# Side-chain replacements in a nanobody against an anti-sigma factor antagonist

The target, an anti-sigma factor antagonist from Pseudonocardiaceae: MELVITADRSDDAVIVRAKGEVDLGTVAQLTSALDAACDEASPPLAVVADLGGVTFLASSGLSALVRAHERCEDAGTPLRVIVGNRAVLRGFEVTGLDKLLDIREGE

The starting nanobody, numbered sequentially along its chain: QVQLVESGGGLVQPGGSLRLSCAASGFKVRLSTMTWVRQAPGKGPEWIADISATGDIDRDDSTKGRFTISRDNAKNTLYLQMTSLKPEDTALYYCTAIPILSILDGSGKEYRGPGTQVTVSS

Computed backbone of the complex, before any changes:
Amino acid sequence: MELVITADRSDDAVIVRAKGEVDLGTVAQLTSALDAACDEASPPLAVVADLGGVTFLASSGLSALVRAHERCEDAGTPLRVIVGNRAVLRGFEVTGLDKLLDIREGE
Amino acid sequence: QVQLVESGGGLVQPGGSLRLSCAASGFKVRLSTMTWVRQAPGKGPEWIADISATGDIDRDDSTKGRFTISRDNAKNTLYLQMTSLKPEDTALYYCTAIPILSILDGSGKEYRGPGTQVTVSS
Repeated sequence: MELVITADRSDDAVIVRAKGEVDLGTVAQLTSALDAACDEASPPLAVVADLGGVTFLASSGLSALVRAHERCEDAGTPLRVIVGNRAVLRGFEVTGLDKLLDIREGE
Repeated sequence: QVQLVESGGGLVQPGGSLRLSCAASGFKVRLSTMTWVRQAPGKGPEWIADISATGDIDRDDSTKGRFTISRDNAKNTLYLQMTSLKPEDTALYYCTAIPILSILDGSGKEYRGPGTQVTVSS
């Protein structure tokens, strides 16, 4: 399964949308997009990692989100993560990341 | 590059106070388990306190009420406030860190600073 990344922009956010599976073989695309979004988002813009289309999120994907969070904090930019299913949300919960990152459920 | 650098040690009289600092770079203190440890000459390391990423604190009973661990996430710095110091508190004090990234990558990598000397003497 491949990963598709698209970028989008709203009045208050730079949005990175991911669809597919995030694992060691695909995570570089997500990392690159998050890095670009963090660089583009000047306060007051937020960065949104929209994982609503992500069906599998491996530990490497969780690491990519933590690194993006650290980068955004250094820039003074909020990072929000949107998840689209319970299995992906559980990955954040079992690692405790749901308490450390801004994780929201989409539709 | 991960780095931990302690400061604030020195010579202090019994009953005195010191605040130790541990400045971190290359990772976020907020996203890490941070620990203070001390080691007196000729003895093994002695755990003092830790603070988890979520802010939960655990402390050794022997220094309970005298030593307080805290952090400033904006400055990426860990602190140990020491009061009512005794000669037996004389030791090298150092911080350690386990970033959440070390847990997520499966390495469990723990980082340690070089320490700052605390000497309690008349």

All structures and changes in binding described here were predicted by computation, and none was measured.

## 1. K28S

In the K28S variant, predicted recognition of the target was poorer than in the starting design, which remained the template, meaning the best design so far. Lys28, in the binder's CDR1, had lain against target Glu70 and formed a salt bridge with Asp74. The variant could not be placed reliably on the target, but a short, neutral serine would presumably have given up that charge pairing.

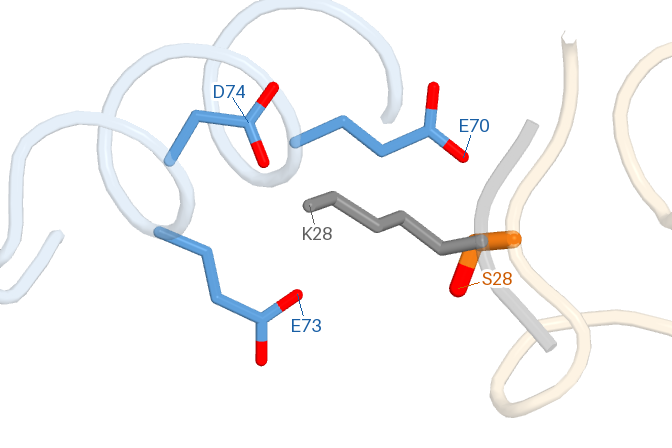
K28S beside target Glu70, Glu73 and Asp74, with the old side chain in gray, the new one in orange and target residues in blue. Only one of the repeated predictions is pictured each time, with dashes for its possible hydrogen bonds; only those that persist from model to model count as bonds in the text.

## 2. L104D

Our model suggested that L104D hindered recognition of the target, so leucine stayed. This CDR3 side chain had rested on target Leu62, Ser63 and Thr95. No dependable structure of the new complex emerged, but the likely cost was putting a carboxylate against uncharged residues that offered little in exchange for its lost water.

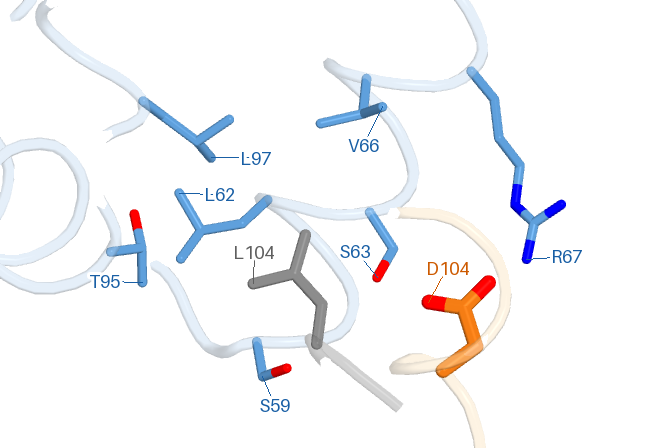
L104D, laid onto the earlier design's pose, near target Leu62, Ser63 and Thr95.

## 3. L101T

The replacement L101T loosened the binder's predicted hold and was dropped. Leu101, in CDR3, had covered Ser63, Val66 and Arg67 along one face of a target helix. The variant's own contacts were uncertain. Threonine is more polar and branches right next to the backbone, and either property may have suited this surface badly.

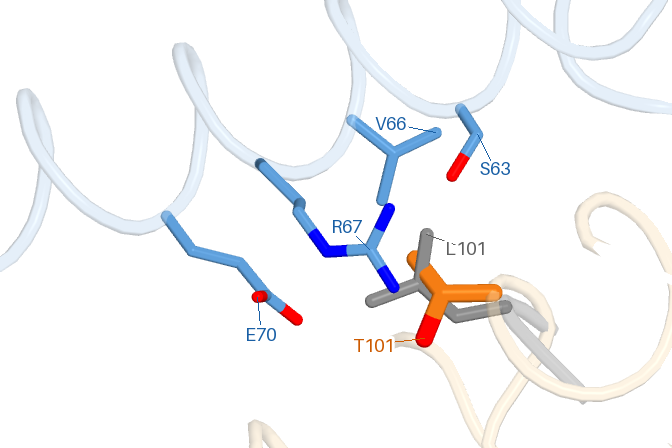
L101T with target Ser63, Val66, Arg67 and Glu70.

## 4. L101Y

The sequence containing L101Y was predicted to bind more tightly and became the template. Tyr101 kept the packing against target Ser63, Val66 and Arg67, extended it to Glu70, and made a backbone hydrogen bond to Ser63.

Some packing disappeared elsewhere: binder Arg30 with target His69, binder Ala53 with target Leu100, and binder Ile100 with target Leu97. A long, flat ring covering more of the helix apparently outweighed those losses.

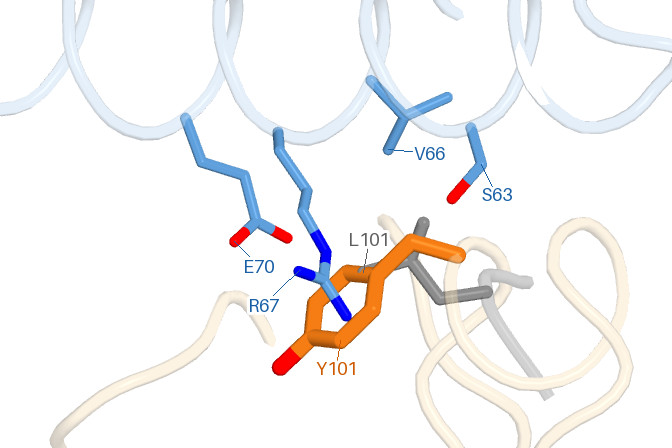
L101Y with target Ser63, Val66, Arg67 and Glu70.

## 5. I100Y

In the I100Y variant, computed recognition was far poorer than in the template, and isoleucine was retained. The binder's Ile100, in CDR3, had made a hydrophobic contact with target Val66. With tyrosine the model found no convincing arrangement of the two proteins. A larger side chain may have been hard to fit here without disturbing the rest of the interface.

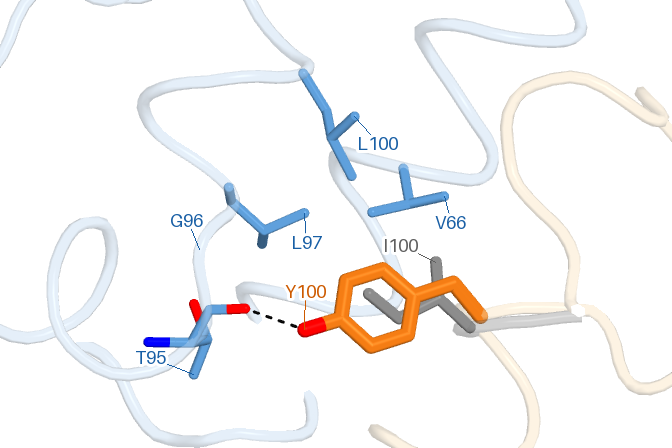
I100Y near target Val66, Thr95, Leu97 and Leu100.

## 6. L31I

Our model suggested that L31I severely hindered recognition, so it was discarded. Leu31, in CDR1, had sat against target Glu70 and Leu100, and the variant's binding mode was unresolved. Isoleucine matches leucine in size and is similarly hydrophobic, which pointed to shape: moving the branch closer to the backbone may have spoiled either the packing or the loop's conformation.

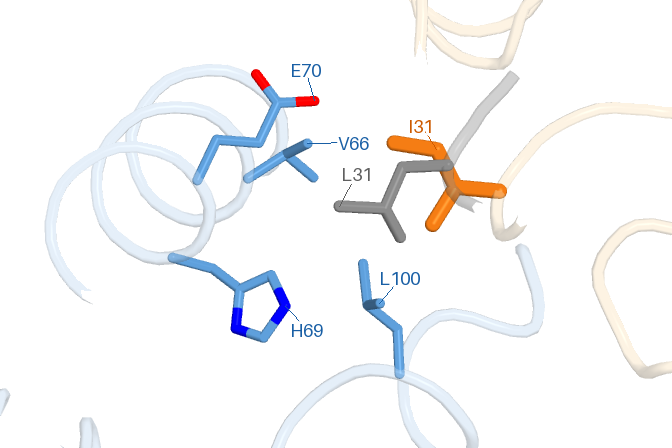
L31I among target Val66, His69, Glu70 and Leu100.

## 7. Y101I

With Y101I, the binder's modelled hold became much looser, and the template kept its tyrosine. Tyr101 had stretched along the target helix from Ser63 to Glu70, whereas the isoleucine variant had no trustworthy placement. Isoleucine lacks the ring's reach, and it shares with threonine a branched beta carbon, a shape this position seemed to tolerate poorly.

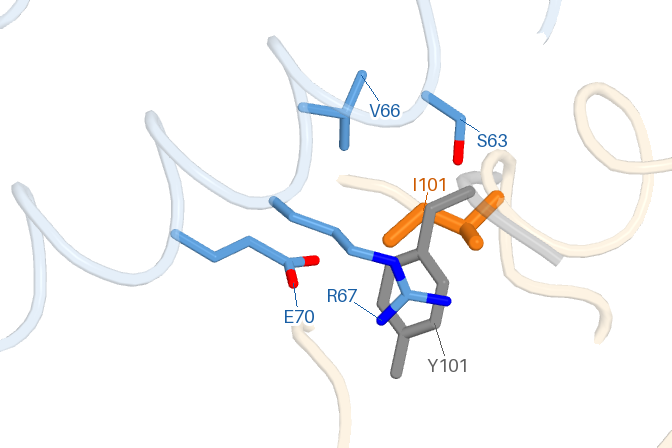
Y101I with target Ser63, Val66, Arg67 and Glu70.

## 8. D105G

The sequence containing D105G was predicted to bind far more loosely and was set aside. Asp105, in CDR3, had only grazed target Ser63 and Arg67, and the variant gave no reliable complex, so the contacts did not explain a loss this large. Glycine may have made the loop too flexible, or removed a useful attraction to the positive charge of target Arg67.

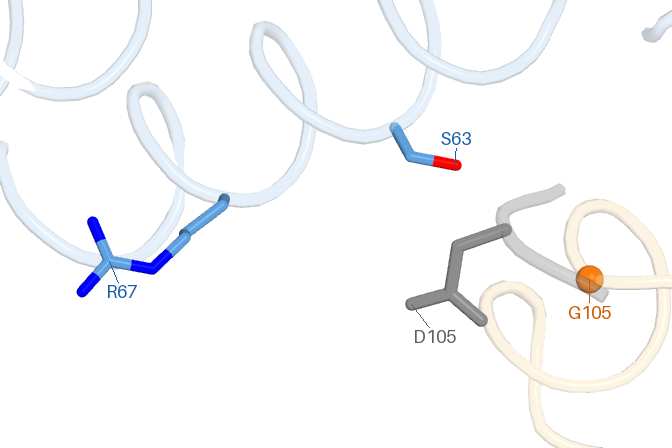
D105G near target Ser63 and Arg67.

## 9. T54L

In the T54L variant, predicted recognition improved over the template, and the replacement was carried forward. In the outgoing template, Thr54 of CDR2 had leaned on target Leu100. Leucine kept that contact and also reached Gly96 in a target loop, probably burying more nonpolar surface. Elsewhere, binder Lys28 gained a backbone hydrogen bond to target Glu70, while binder Tyr101 stopped packing against that glutamate.

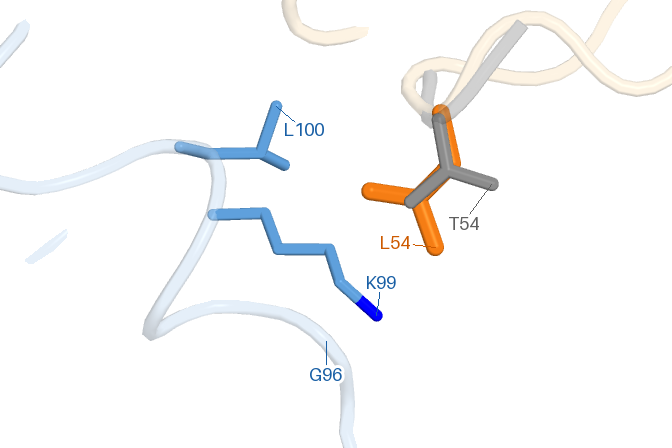
T54L beside target Gly96, Lys99 and Leu100.

## 10. G108D

Our model suggested that G108D enhanced recognition, and this variant became the template. Neither glycine nor aspartate at this CDR3 position touched the target consistently, so direct contact did not explain the gain. The contact that did appear lay in another loop, where binder Leu54 now packed against target Lys99. An indirect effect, such as a less flexible CDR3, was possible but unproven.

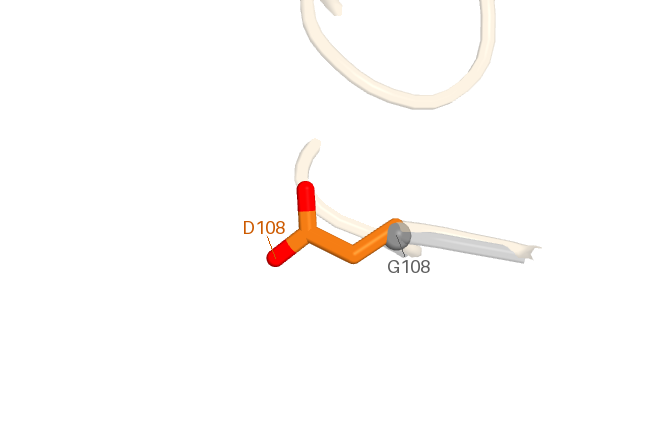
G108D, with no target residue close enough to be drawn.

## 11. T33D

The replacement T33D left the predicted hold about as tight as before, and the template stayed as it was. Position 33, in CDR1, made no lasting contact with the target as either threonine or aspartate. It seemed to lie far enough from the interface for the added charge to matter little.

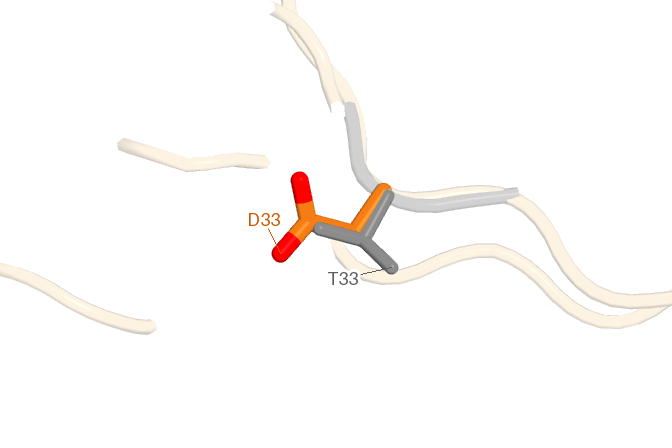
T33D, with no target residue near enough to be shown.

## 12. Y101K

The sequence containing Y101K was computed to bind much more loosely and was not kept. In the current template, Tyr101 packed against target Ser63, Val66 and Arg67, kept its backbone hydrogen bond to Ser63, and also hydrogen-bonded to Glu70. The lysine variant could not be positioned with confidence. Lysine offered no flat ring, and its charge may have been unwelcome beside target Arg67.

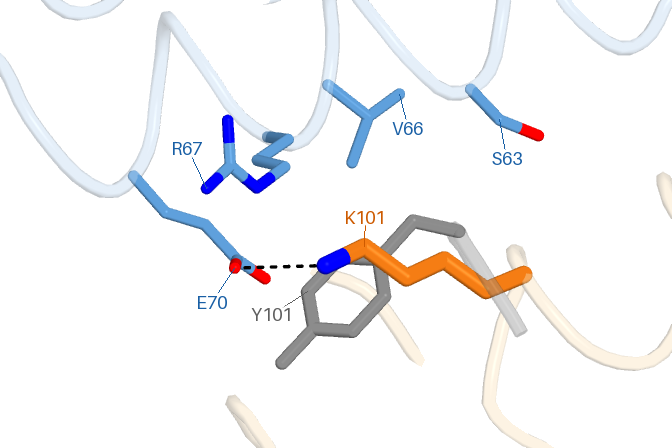
Y101K with target Ser63, Val66, Arg67 and Glu70.

## 13. A53D

In the A53D variant, modelled recognition was far poorer than in the template, so alanine remained. Ala53, in CDR2, had only brushed target Leu100, and the variant's geometry was uncertain. Losing so light a contact hardly accounted for the result. More likely, a larger, charged side chain was costly to accommodate next to the target's leucine.

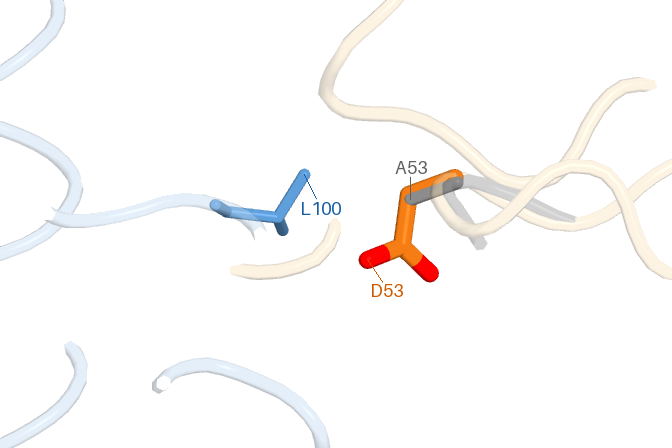
A53D near target Leu100.

## 14. L31H

Our model suggested that L31H strongly hindered recognition, and it was rejected. In this template, binder Leu31 nestled against target His69, Glu70 and Leu100. Histidine yielded no well-defined complex. Taken with the isoleucine variant, this implied a site fitted to leucine, where neither a polar ring nor a differently branched hydrocarbon could stand in.

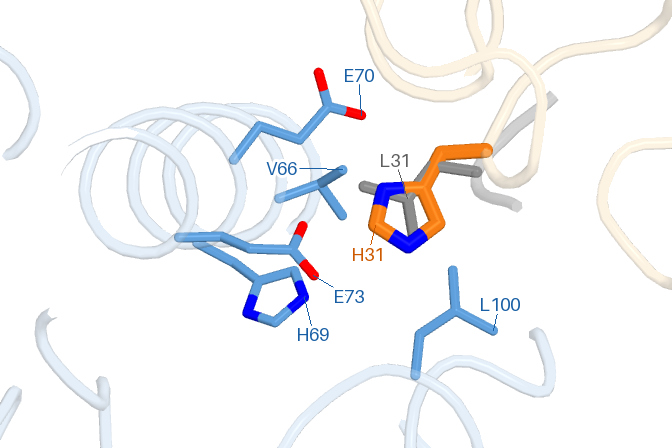
L31H among target Val66, His69, Glu70, Glu73 and Leu100.

## 15. Y101A

With Y101A, the binder's predicted hold was looser, and tyrosine stayed. Alanine preserved the backbone hydrogen bond to target Ser63 and still touched Val66 and Arg67, but lost the packing against Ser63 and the hydrogen bond to Glu70. Binder Leu31 also came off target His69. The penalty was milder than with lysine, suggesting that a small, neutral side chain forfeited contacts without introducing a conflict of its own.

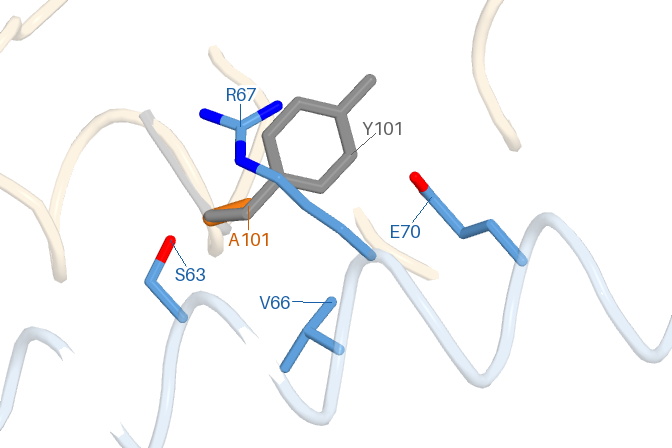
Y101A with target Ser63, Val66, Arg67 and Glu70.

## 16. Y101R

The sequence containing Y101R was predicted to bind far more loosely and was discarded. Arginine kept the backbone hydrogen bond to target Ser63, lay against Val66 and Arg67, and even formed a salt bridge with Glu70, while binder Lys28 gained packing against target Glu73.

However, position 101 no longer packed against target Ser63. Binder Asp105 also lost the salt bridge it made to target Arg67 in this template, and binder Leu31 and Leu54 parted from target His69 and Gly96, respectively. As with lysine, a positive charge beside target Arg67 may have cost more than any pairing with Glu70 could repay.

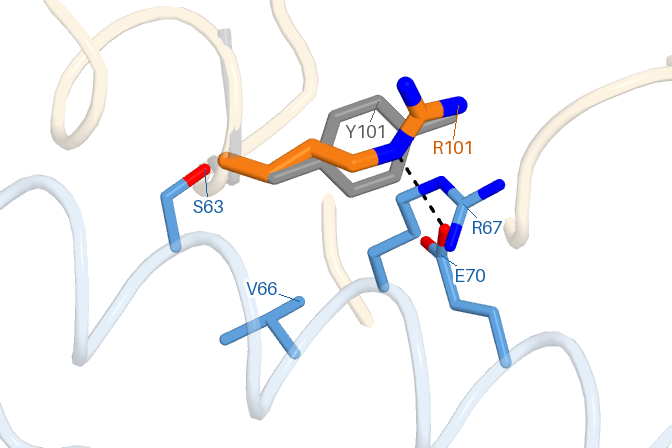
Y101R with target Ser63, Val66, Arg67 and Glu70.

## 17. R30L

In the R30L variant, computed recognition fell far below that of the template, which kept its arginine. Arg30, in CDR1, had hydrogen-bonded to target His69 and formed a salt bridge with Glu73. The variant had no credible placement, but a leucine side chain can make neither interaction, which probably explained the loss.

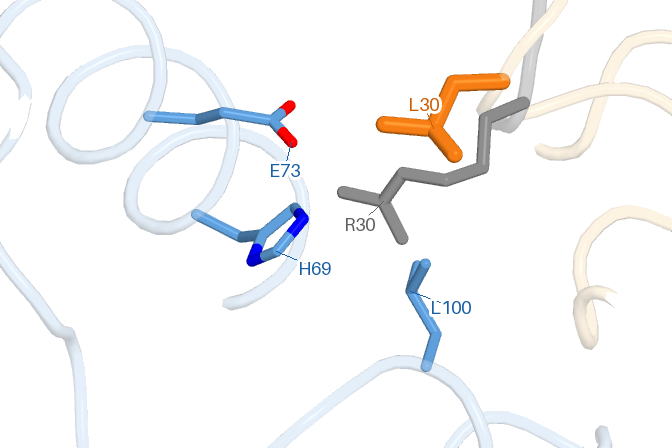
R30L near target His69, Glu73 and Leu100.

## 18. K28Y

Our model suggested that K28Y hindered recognition, so lysine was retained. Tyrosine lay across target Glu70, Glu73 and Asp74 and hydrogen-bonded to Asp74. Gone were the salt bridge to Asp74, the backbone hydrogen bond to Glu70, and the packing of binder Leu31 against target His69. Together with the serine variant, this argued that a positive charge mattered more on this acidic patch than broader contact did.

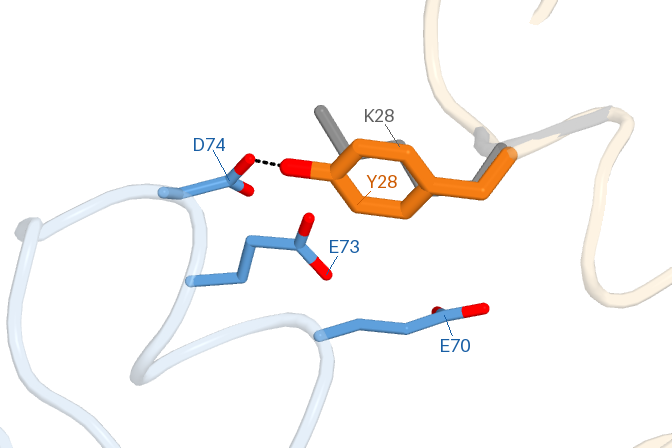
K28Y beside target Glu70, Glu73 and Asp74.

## 19. I100Y

The replacement I100Y, now made in the template carrying Leu54 and Asp108, again greatly loosened the predicted hold and was dropped. This time its contacts could be read. Tyrosine left target Val66, packed against target Leu97 and Leu100, and hydrogen-bonded to the backbone of Thr95, while binder Leu104 gained a backbone hydrogen bond to target Ser59.

In exchange, binder Lys28 lost its backbone hydrogen bond to target Glu70, and binder Leu31 and Leu54 lost their respective contacts with target His69 and Gly96. The ring seemed to find room at the expense of CDR1 and CDR2.

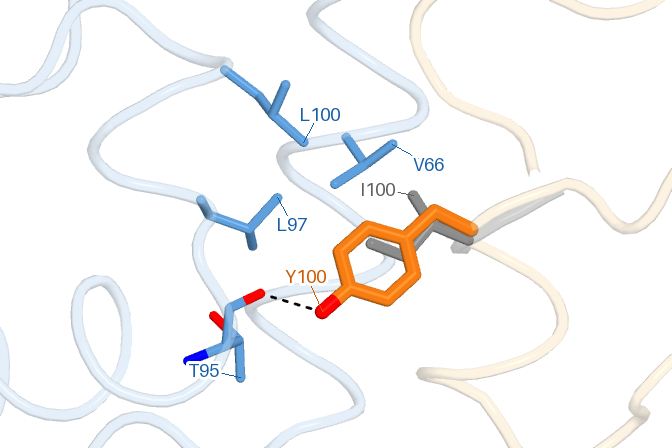
I100Y with target Val66, Thr95, Leu97 and Leu100.

## The final design and what the target favored

The best design carried L101Y, T54L and G108D. It was predicted to bind far better than the starting nanobody, although confidence in its modelled interface was only moderate.

Its sequence: QVQLVESGGGLVQPGGSLRLSCAASGFKVRLSTMTWVRQAPGKGPEWIADISALGDIDRDDSTKGRFTISRDNAKNTLYLQMTSLKPEDTALYYCTAIPIYSILDGSDKEYRGPGTQVTVSS

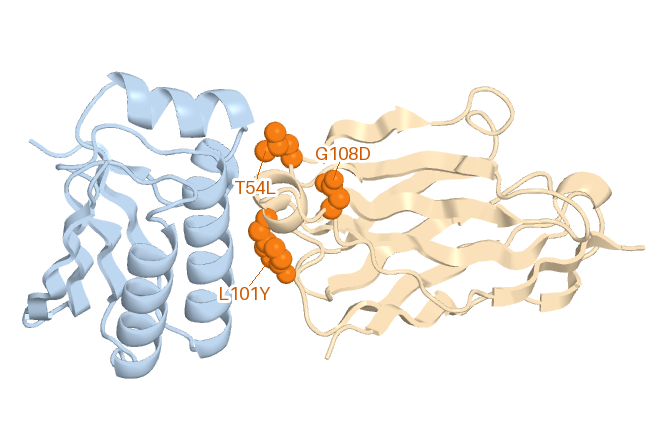
The whole final complex, with the target in pale blue, the binder in pale orange and the side chains that differ from the start as orange spheres.

The predictions favored a binder that followed the changing chemistry of the target's helical surface from Leu62 to Asp74. At the acidic end they favored positive side chains in CDR1, with Lys28 facing target Asp74 and Arg30 facing target Glu73 and His69. Beside these, binder position 31 did best as leucine, set against target His69, Glu70 and Leu100.

Toward the other end, they favored aliphatic side chains in CDR3, with Ile100 on target Val66 and Leu104 on target Leu62 and Ser63, along with an acidic Asp105 opposite target Arg67. Tyrosine was the best residue tried at binder position 101, where it combined broad packing with a hydrogen bond to target Glu70. In CDR2, leucine was preferred to threonine at position 54, covering target Gly96, Lys99 and Leu100. Binder Asp108 helped for reasons the contacts left open.

The predictions disfavored removing the charged residues at binder positions 28, 30 and 105, putting aspartate at 53 or 104, reshaping Leu31, enlarging Ile100 to tyrosine, and placing a beta-branched or positive side chain at 101. They also argued against judging a replacement by a new salt bridge or hydrogen bond alone, since several variants gained one locally, lost contacts in neighboring loops and fared worse overall.